# Antibody Fv variants against a Like-Sm protein

The target is the Like-Sm ribonucleoprotein core from Vulcanisaeta.

Target sequence: MERPQQPMKTLQKLVGKHVTIRLKNNKVLRGVLVNYDDCMNLIIDEGEELDQKGENVVVKYGRLVIRGTQVLYITSEETMG

Starting heavy chain (HC) and light chain (LC) variable domains, each numbered sequentially: VH: QVQLQESGPGLVKPSETLSLTCTVSGFSVSSSQWHWVRQAPGKGLEWLGVINSNGNPHYNTPFTSRLTISVDTSKNQFSLKLSSVTAADTAVYYCARMESLSLGHWGQGTLVTVSS VL: EIVLTQSPDFQSVTPKEKVTITCRASQSVFQYLHWYQQKPDQSPKLLIKHASTLESGIPSRFSGSGSGTDFTLTINSLEAEDAATYYCQQGVSIRPTFGQGTKLEIK

Computed backbone of the complex, before any changes:
Amino acid sequence: MERPQQPMKTLQKLVGKHVTIRLKNNKVLRGVLVNYDDCMNLIIDEGEELDQKGENVVVKYGRLVIRGTQVLYITSEETMG
Amino acid sequence: QVQLQESGPGLVKPSETLSLTCTVSGFSVSSSQWHWVRQAPGKGLEWLGVINSNGNPHYNTPFTSRLTISVDTSKNQFSLKLSSVTAADTAVYYCARMESLSLGHWGQGTLVTVSS
Amino acid sequence: EIVLTQSPDFQSVTPKEKVTITCRASQSVFQYLHWYQQKPDQSPKLLIKHASTLESGIPSRFSGSGSGTDFTLTINSLEAEDAATYYCQQGVSIRPTFGQGTKLEIK
Repeated sequence: MERPQQPMKTLQKLVGKHVTIRLKNNKVLRGVLVNYDDCMNLIIDEGEELDQKGENVVVKYGRLVIRGTQVLYITSEETMG
Repeated sequence: QVQLQESGPGLVKPSETLSLTCTVSGFSVSSSQWHWVRQAPGKGLEWLGVINSNGNPHYNTPFTSRLTISVDTSKNQFSLKLSSVTAADTAVYYCARMESLSLGHWGQGTLVTVSS
Repeated sequence: EIVLTQSPDFQSVTPKEKVTITCRASQSVFQYLHWYQQKPDQSPKLLIKHASTLESGIPSRFSGSGSGTDFTLTINSLEAEDAATYYCQQGVSIRPTFGQGTKLEIK
């Protein structure tokens, strides 16, 4: 069970990295975390929505802003092999 | 009360390395994104690169082979080194802090002249 | 790379007149477009962030508007101290970029 661990310092470490983002509505997104603002809104480049298995792209967004209030958690893709 | 101050030699010979340091006071260098921006005489602002809190830099594409940005947490400083300089690298160099996606704090700038 | 194009490059303006400067982005930057004032021999000074939010201490004669790709900086009643070069900057990408600048002079 994932727990929110999104302090501002942790998010700063993810800037420039490929991330996977799970939303409160159970959607899974991925892309490059380009930046974030004071409201914890996330700016994502090359953003894609994945299916529930996390295997196939079902929607391509390109650049998007994800509202911080909709984020359940965010993880780095560095360990995705 | 965040203050940034650039320091380093004002004159650098061609082909040598330009080296500057930005001293940060009133805020921890570990807690923000720190940028270098330069301005050639009579020209506009040119972004050079950034270093984030985990020490990972990102550089503007033309400078990737010549530019190094680093941080020294013990001195609360971050630094720029630009190798193989030419007269085209003559500029005022600014350090700046990004906050809320904008550059809200700037140093005073330091002129670096590349001349024989 | 996101290119920002300002217009005009230069404008000579009578005091107390309204001044409008535009910035056009090559791709959407949402609201993350910022305006700076730079006077001769000084560092840039942040005036407006996020398209329309005035920084603390900036006179209310300055205002900003726009979203996406088209943005405007307005000075409603120009004062002599507003003679400067103005830059826009996008903060949406990890590699921020600046417009080429707009120089304002007072007649």

All structures and outcomes here are computed predictions, and none has been confirmed by experiment.

## Variant 1

With arginine in place of HC Ser53 and valine in place of HC Leu101, the binder is predicted to bind less avidly. In the starting design, HC Ser53 hydrogen-bonds to target Gln12, and HC Leu101 rests against target Asn35, Tyr36 and Asp37. The variant cannot be placed reliably on the target. Arginine may crowd the helix, or valine may be too short to cover the strand. The start remains the working design.

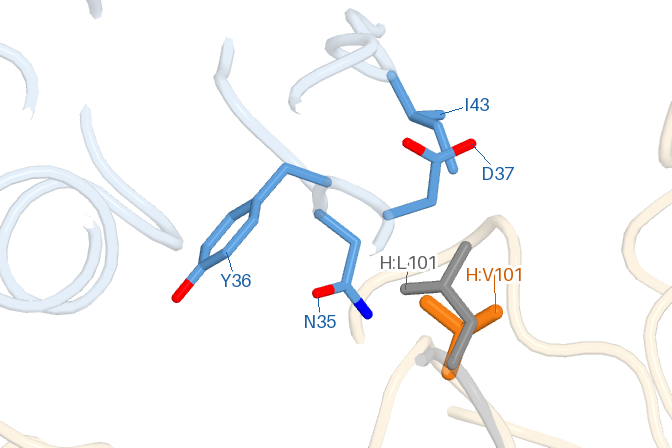
Valine (orange) in place of HC Leu101 (gray), overlaid on the earlier pose, with target Asn35, Tyr36, Asp37 and Ile43 (blue). The close-ups each come from a single predicted structure, whose polar contacts are dashed; some don't hold up in repeat predictions, and the text doesn't count them.

## Variant 2

With lysine in place of HC Asn52, valine in place of HC Asn56 and aspartate in place of HC Met98, the predicted affinity stays about where it was. The original residues only graze the target, so there is probably little to lose. Among the replacements, only lysine keeps a marginal contact, with target Asn35. The working design is unchanged.

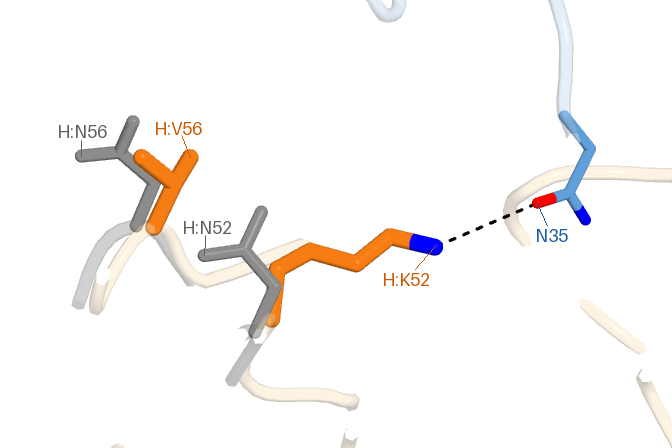
Lysine and valine in place of HC Asn52 and Asn56, with target Asn35 and the old binder overlaid on the new pose.

## Variant 3

Carrying tyrosine in place of both HC Gln33 and HC Ser53, the binder is expected to bind worse than the working design. The original residues hydrogen-bond to target Asn35 and Gln12, respectively. No dependable pose emerges, perhaps because aromatic rings fit these polar sites poorly. Both substitutions are dropped.

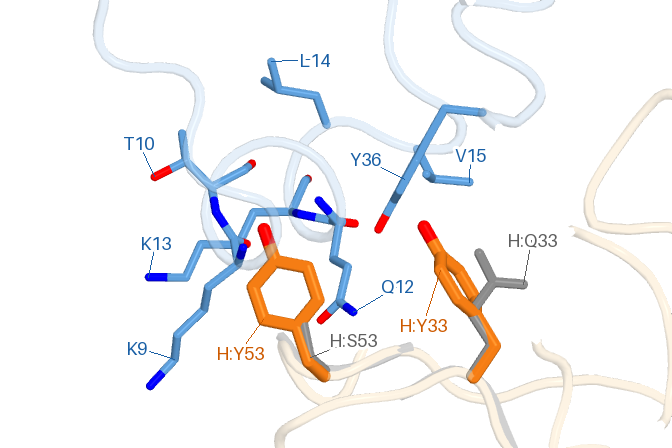
Tyrosines in place of HC Gln33 and Ser53, overlaid on the earlier pose, with target Lys9, Gln12, Lys13 and Tyr36.

## Variant 4

The computed consequence of serine in place of HC Asn54 and asparagine in place of LC Ser93 is stronger binding. HC position 54 trades a hydrogen bond to the target Lys13 backbone for one to target Gln12. LC Ser93 makes only glancing contacts, whereas asparagine hydrogen-bonds to target Arg63 and, through its backbone, to target Asn35. Either substitution could supply the gain, and both enter the working design.

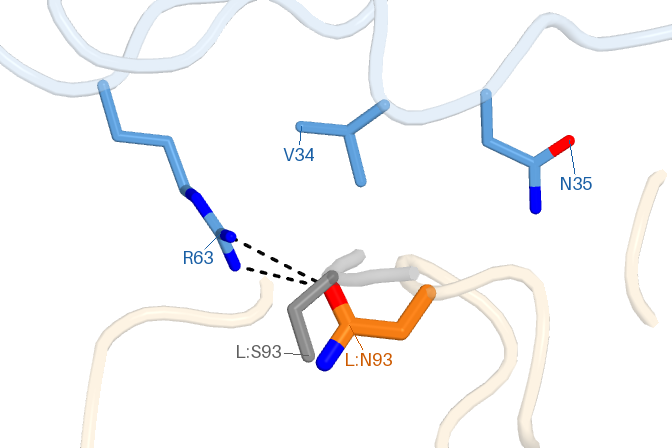
Asparagine in place of LC Ser93, with target Val34, Asn35 and Arg63.

## Variant 5

Given glutamine in place of HC Asn52 and valine in place of HC Asn56, the binder is modelled to associate about as readily as the working design. HC position 52 loosens its packing against target Gln12, and HC position 56 has no lasting contact before or after. New packing between HC Ser54 and target Gln12, and a backbone hydrogen bond from HC Ser100 to target Asp38, may compensate. The working design stands.

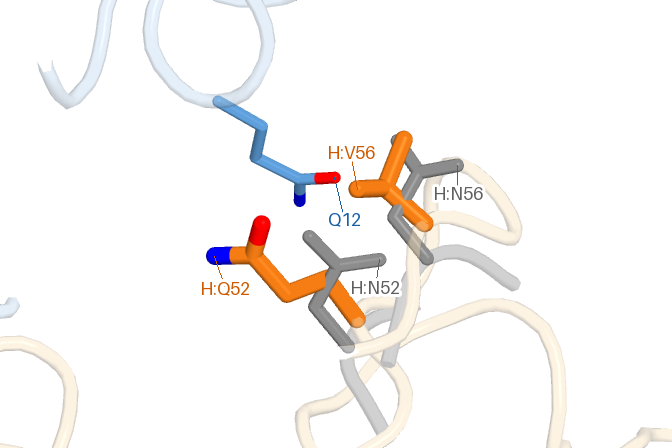
Glutamine and valine in place of HC Asn52 and Asn56, with target Gln12.

## Variant 6

In the variant with aspartate in place of LC Gln27 and tyrosine in place of LC Val92, the predicted interaction is greatly weakened. LC Gln27 only brushes target Arg63, but LC Val92 sits against target Ile43 and makes a backbone hydrogen bond to target Asn35. The new pose is uncertain, and tyrosine may be too large for the space valine fills. Neither substitution is kept.

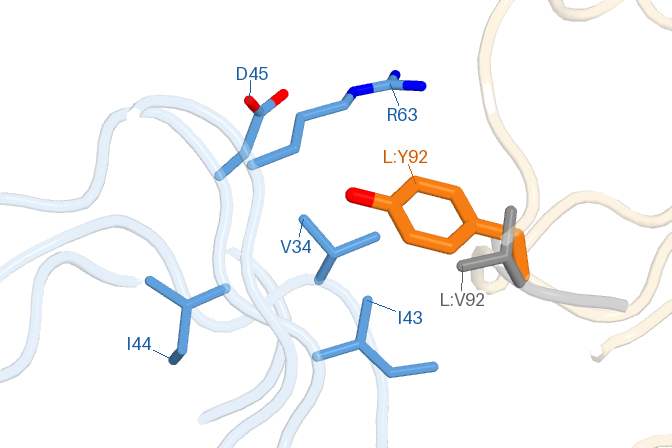
Tyrosine in place of LC Val92, with target Val34, Ile43, Asp45 and Arg63.

## Variant 7

With glutamine in place of LC Tyr32 and phenylalanine in place of LC Val92, the binder is predicted to bind far less avidly. Both original residues contact target Ile43, and the tyrosine also packs against and hydrogen-bonds to target Asp37. Again a variant with a ring at LC position 92 lacks a reliable pose. That suggests crowding, although losing the tyrosine could matter as much. The pair is discarded.

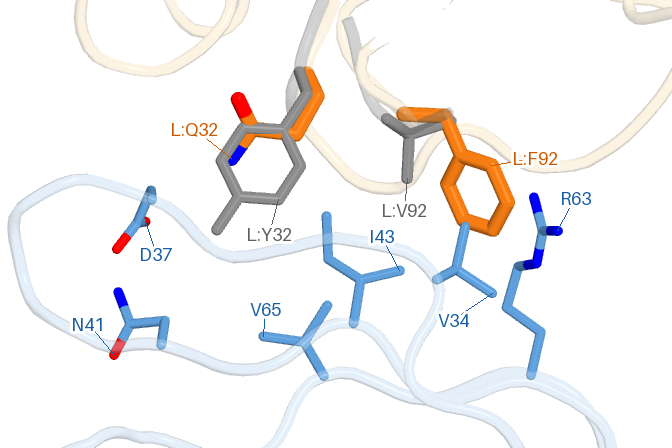
Glutamine and phenylalanine in place of LC Tyr32 and Val92, overlaid on the earlier pose, with target Asp37, Ile43 and Arg63.

## Variant 8

With tyrosine in place of LC Ser28 and glycine in place of LC Phe30, the computed affinity falls sharply. LC Ser28 scarcely reaches target Arg63, while LC Phe30 covers target Arg63, Leu64 and Val65. The variant has no trustworthy pose. Glycine presumably removes that cover and loosens the loop, though the added tyrosine may also interfere. The working design is retained.

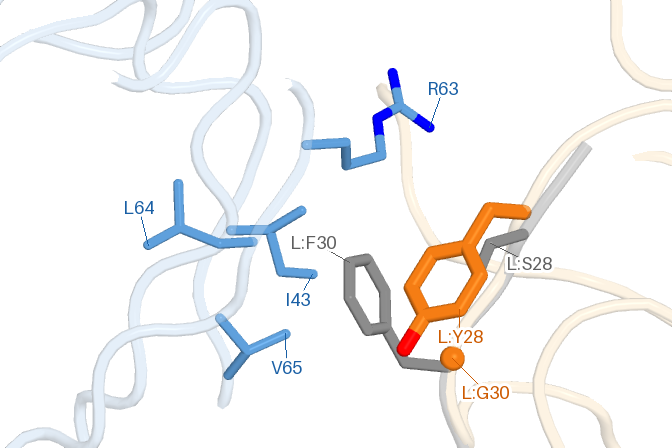
Tyrosine and glycine in place of LC Ser28 and Phe30, overlaid on the earlier pose, with target Ile43, Arg63, Leu64 and Val65.

## Variant 9

Carrying glutamine in place of HC Asn52, valine in place of HC Asn56 and leucine in place of LC Phe30, the binder is expected to bind better than the working design. Leucine keeps only the ring's contact with target Arg63. HC Gln52 retains packing against target Gln12 and adds hydrogen bonds to that residue's backbone and to target Tyr36, while HC Val56 merely skims target Lys13. HC Ser54 settles against target Lys9 and Gln12. LC Gln27 replaces LC Asn93 in bonding to target Arg63, and hydrogen bonds to target Asp37 and Asp38 are lost.

Only the leucine separates this variant from variant 5, so it makes the difference in this background. Its smaller size may let the antibody shift and bring the glutamine within reach. All three substitutions carry forward.

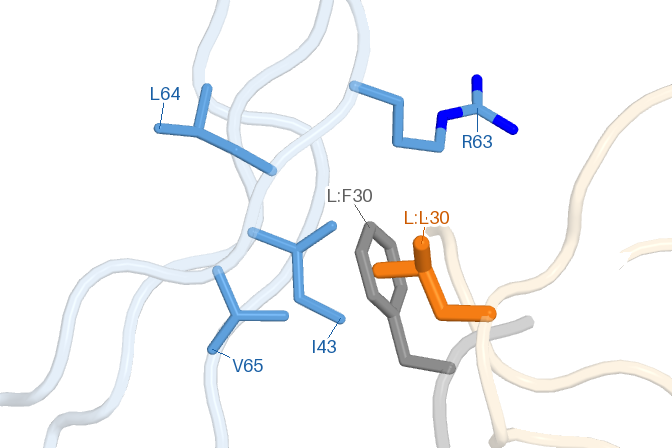
Leucine in place of LC Phe30, with target Ile43, Arg63, Leu64 and Val65.

## Variant 10

The modelled consequence of asparagine in place of HC Ser31 and alanine in place of HC Ser102 is stronger binding. Neither position touches the target consistently, before or after, so the contacts do not explain the gain. Both substitutions join the working design.

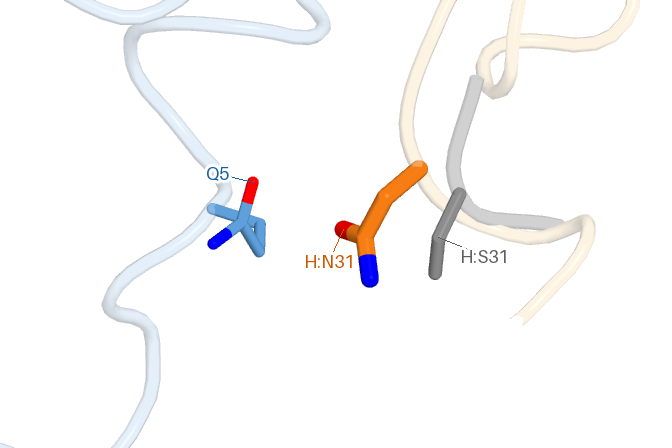
Asparagine in place of HC Ser31, with target Gln5.

## Variant 11

Given arginine in place of HC Gln52 and phenylalanine in place of LC Leu30, the binder is predicted to associate far less readily. Arginine hydrogen-bonds to target Asn35 but gives up the glutamine's hold on target Gln12 and Tyr36. HC Gln33 also loses its contacts with target Asn35 and Tyr36. Phenylalanine regains target Leu64 and Val65, and LC hydrogen bonds return, apparently without offsetting the HC losses. Neither substitution is kept.

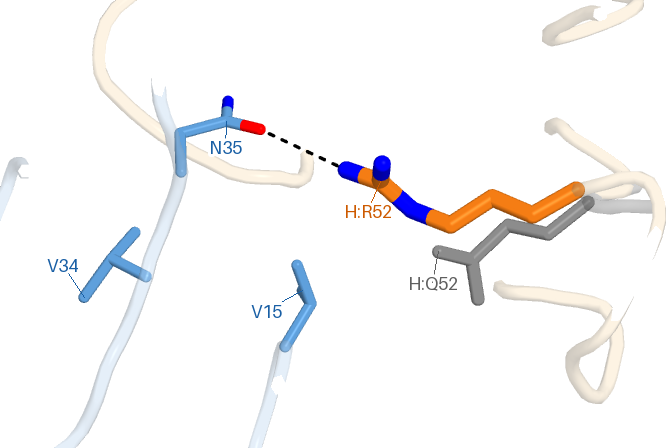
Arginine in place of HC Gln52, with target Val15, Val34 and Asn35 and the old binder overlaid on the new pose.

## Variant 12

In the variant with isoleucine in place of HC Val29, phenylalanine in place of HC Leu101 and glutamate in place of LC Gln31, the computed interaction is strengthened. HC Leu101 lies only against target Asp37 in the working design, whereas the broad ring spans target Asn35, Tyr36, Asp37, Asn41 and Ile43. HC Ser32 gains hydrogen bonds to target Asp38, and HC Gln33 bonds to the target Tyr36 backbone. The other substituted positions make no persistent contact, so phenylalanine is the likeliest contributor, though it is not tested alone. All three substitutions carry forward.

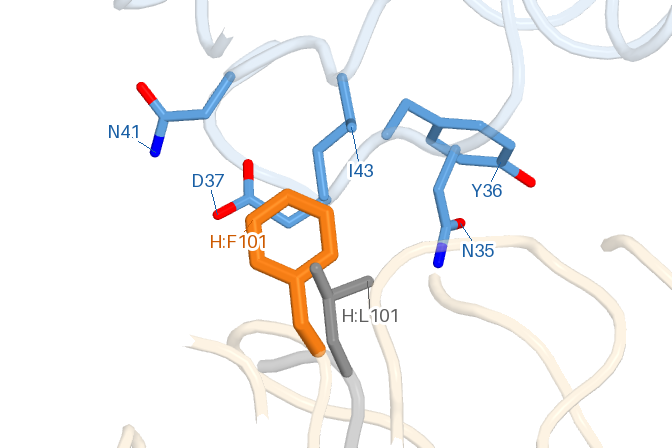
Phenylalanine in place of HC Leu101, with target Asn35, Tyr36, Asp37, Asn41 and Ile43.

## Variant 13

With asparagine in place of HC Gln52, leucine in place of HC Phe101 and phenylalanine in place of LC Leu30, the binder is expected to bind far less avidly. The shorter amide hardly reaches target Gln12 and loses target Tyr36. Leucine covers only target Tyr36 and Asp37, and the hydrogen bonds gained in variant 12 disappear. Broader packing by LC Phe30 and new polar contacts, including a salt bridge from LC Glu31 to target Arg67, seem insufficient to compensate. These reversions are dropped.

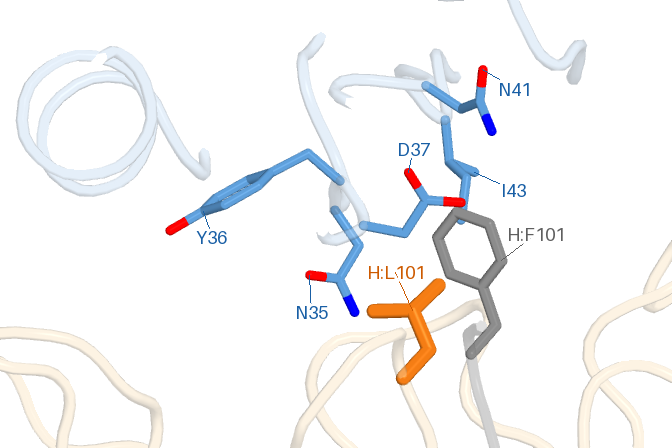
Leucine in place of HC Phe101, with target Asn35, Tyr36, Asp37, Asn41 and Ile43.

## Variant 14

With arginine in place of HC Ser54 and phenylalanine in place of LC Ile94, the predicted affinity falls steeply. Serine fits against target Lys9 and hydrogen-bonds to target Gln12. Arginine instead brings a positive charge near that lysine, and HC Gln52 and Ser53 lose their hydrogen bonds to target Gln12. Phenylalanine preserves the isoleucine's contacts with target Val15 and Val34 and adds target Tyr36, so repulsion at the helix is the more plausible cause. The working design is unchanged.

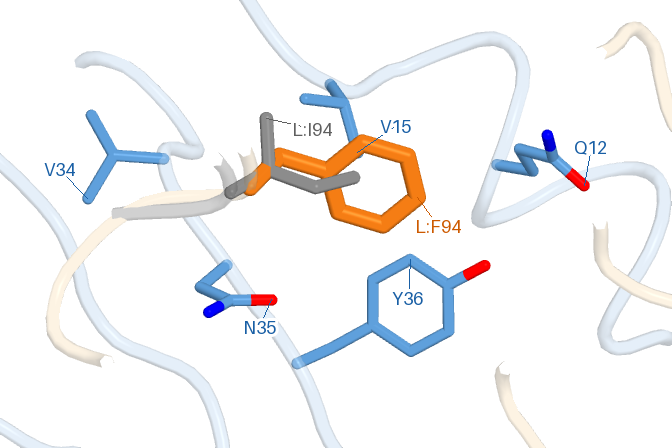
Phenylalanine in place of LC Ile94, with target Val15, Val34 and Tyr36.

## Variant 15

Carrying histidine in place of HC Phe27, threonine in place of HC Asn31 and glutamate in place of LC Leu30, the binder is modelled to bind far worse than the working design. Both HC positions only graze target Asp38, before and after. Glutamate loses target Leu64 and lies against target Arg63 without forming a salt bridge. A charge may suit this partly nonpolar patch poorly, but the contacts do not explain so large a loss. The substitutions are discarded.

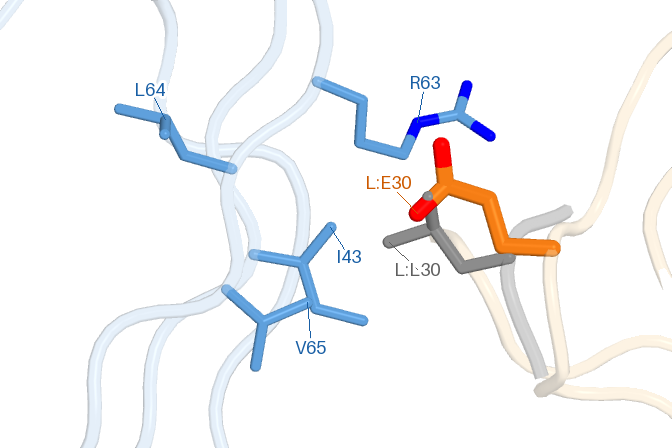
Glutamate in place of LC Leu30, with target Ile43, Arg63, Leu64 and Val65.

## Final design

Variant 12 is the best overall and is predicted to bind far better than the start. It combines the substitutions of variants 4, 9, 10 and 12.

Final sequences: VH: QVQLQESGPGLVKPSETLSLTCTVSGFSISNSQWHWVRQAPGKGLEWLGVIQSSGVPHYNTPFTSRLTISVDTSKNQFSLKLSSVTAADTAVYYCARMESFALGHWGQGTLVTVSS VL: EIVLTQSPDFQSVTPKEKVTITCRASQSVLEYLHWYQQKPDQSPKLLIKHASTLESGIPSRFSGSGSGTDFTLTINSLEAEDAATYYCQQGVNIRPTFGQGTKLEIK

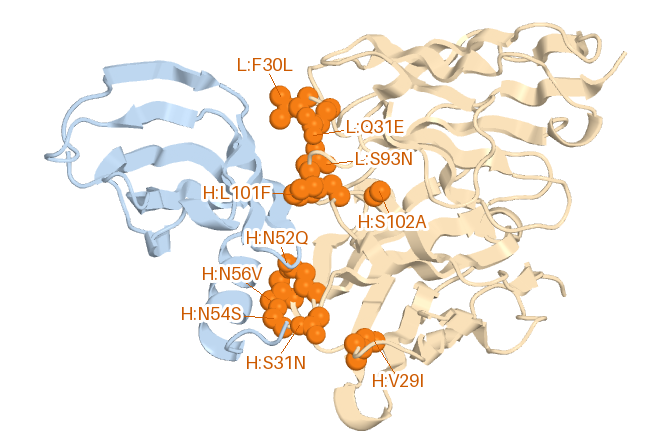
The final complex, with the target pale blue, the binder pale orange and side chains that differ from the start as orange spheres.

## What the target wants

At the target helix around Lys9 and Gln12, the predictions favor neutral hydrogen-bonding side chains. These are small serines at HC positions 53 and 54, and a glutamine at HC position 52 long enough to bridge target Gln12 and Tyr36. Over the target strands from Asn35 to Ile43, they favor an aromatic ring at HC position 101. Polar contacts surround it, with HC Gln33 engaging target Asn35 and Tyr36, and HC Ser32 and Arg97 engaging target Asp38.

Around target Ile43 and Arg63 to Val65, the preferred residues are compact, nonpolar LC Leu30 and Val92, alongside LC Tyr32. LC Asn93 and Ile94 add backbone hydrogen bonds to target Asn35 and Val34.

The predictions disfavor arginine at HC positions 52 to 54, tyrosine at HC positions 33 and 53, smaller side chains at HC position 101, rings at LC position 92, and glycine, glutamate or a return to phenylalanine at LC position 30. These cautions are inferences, since they come from variants carrying several substitutions at once.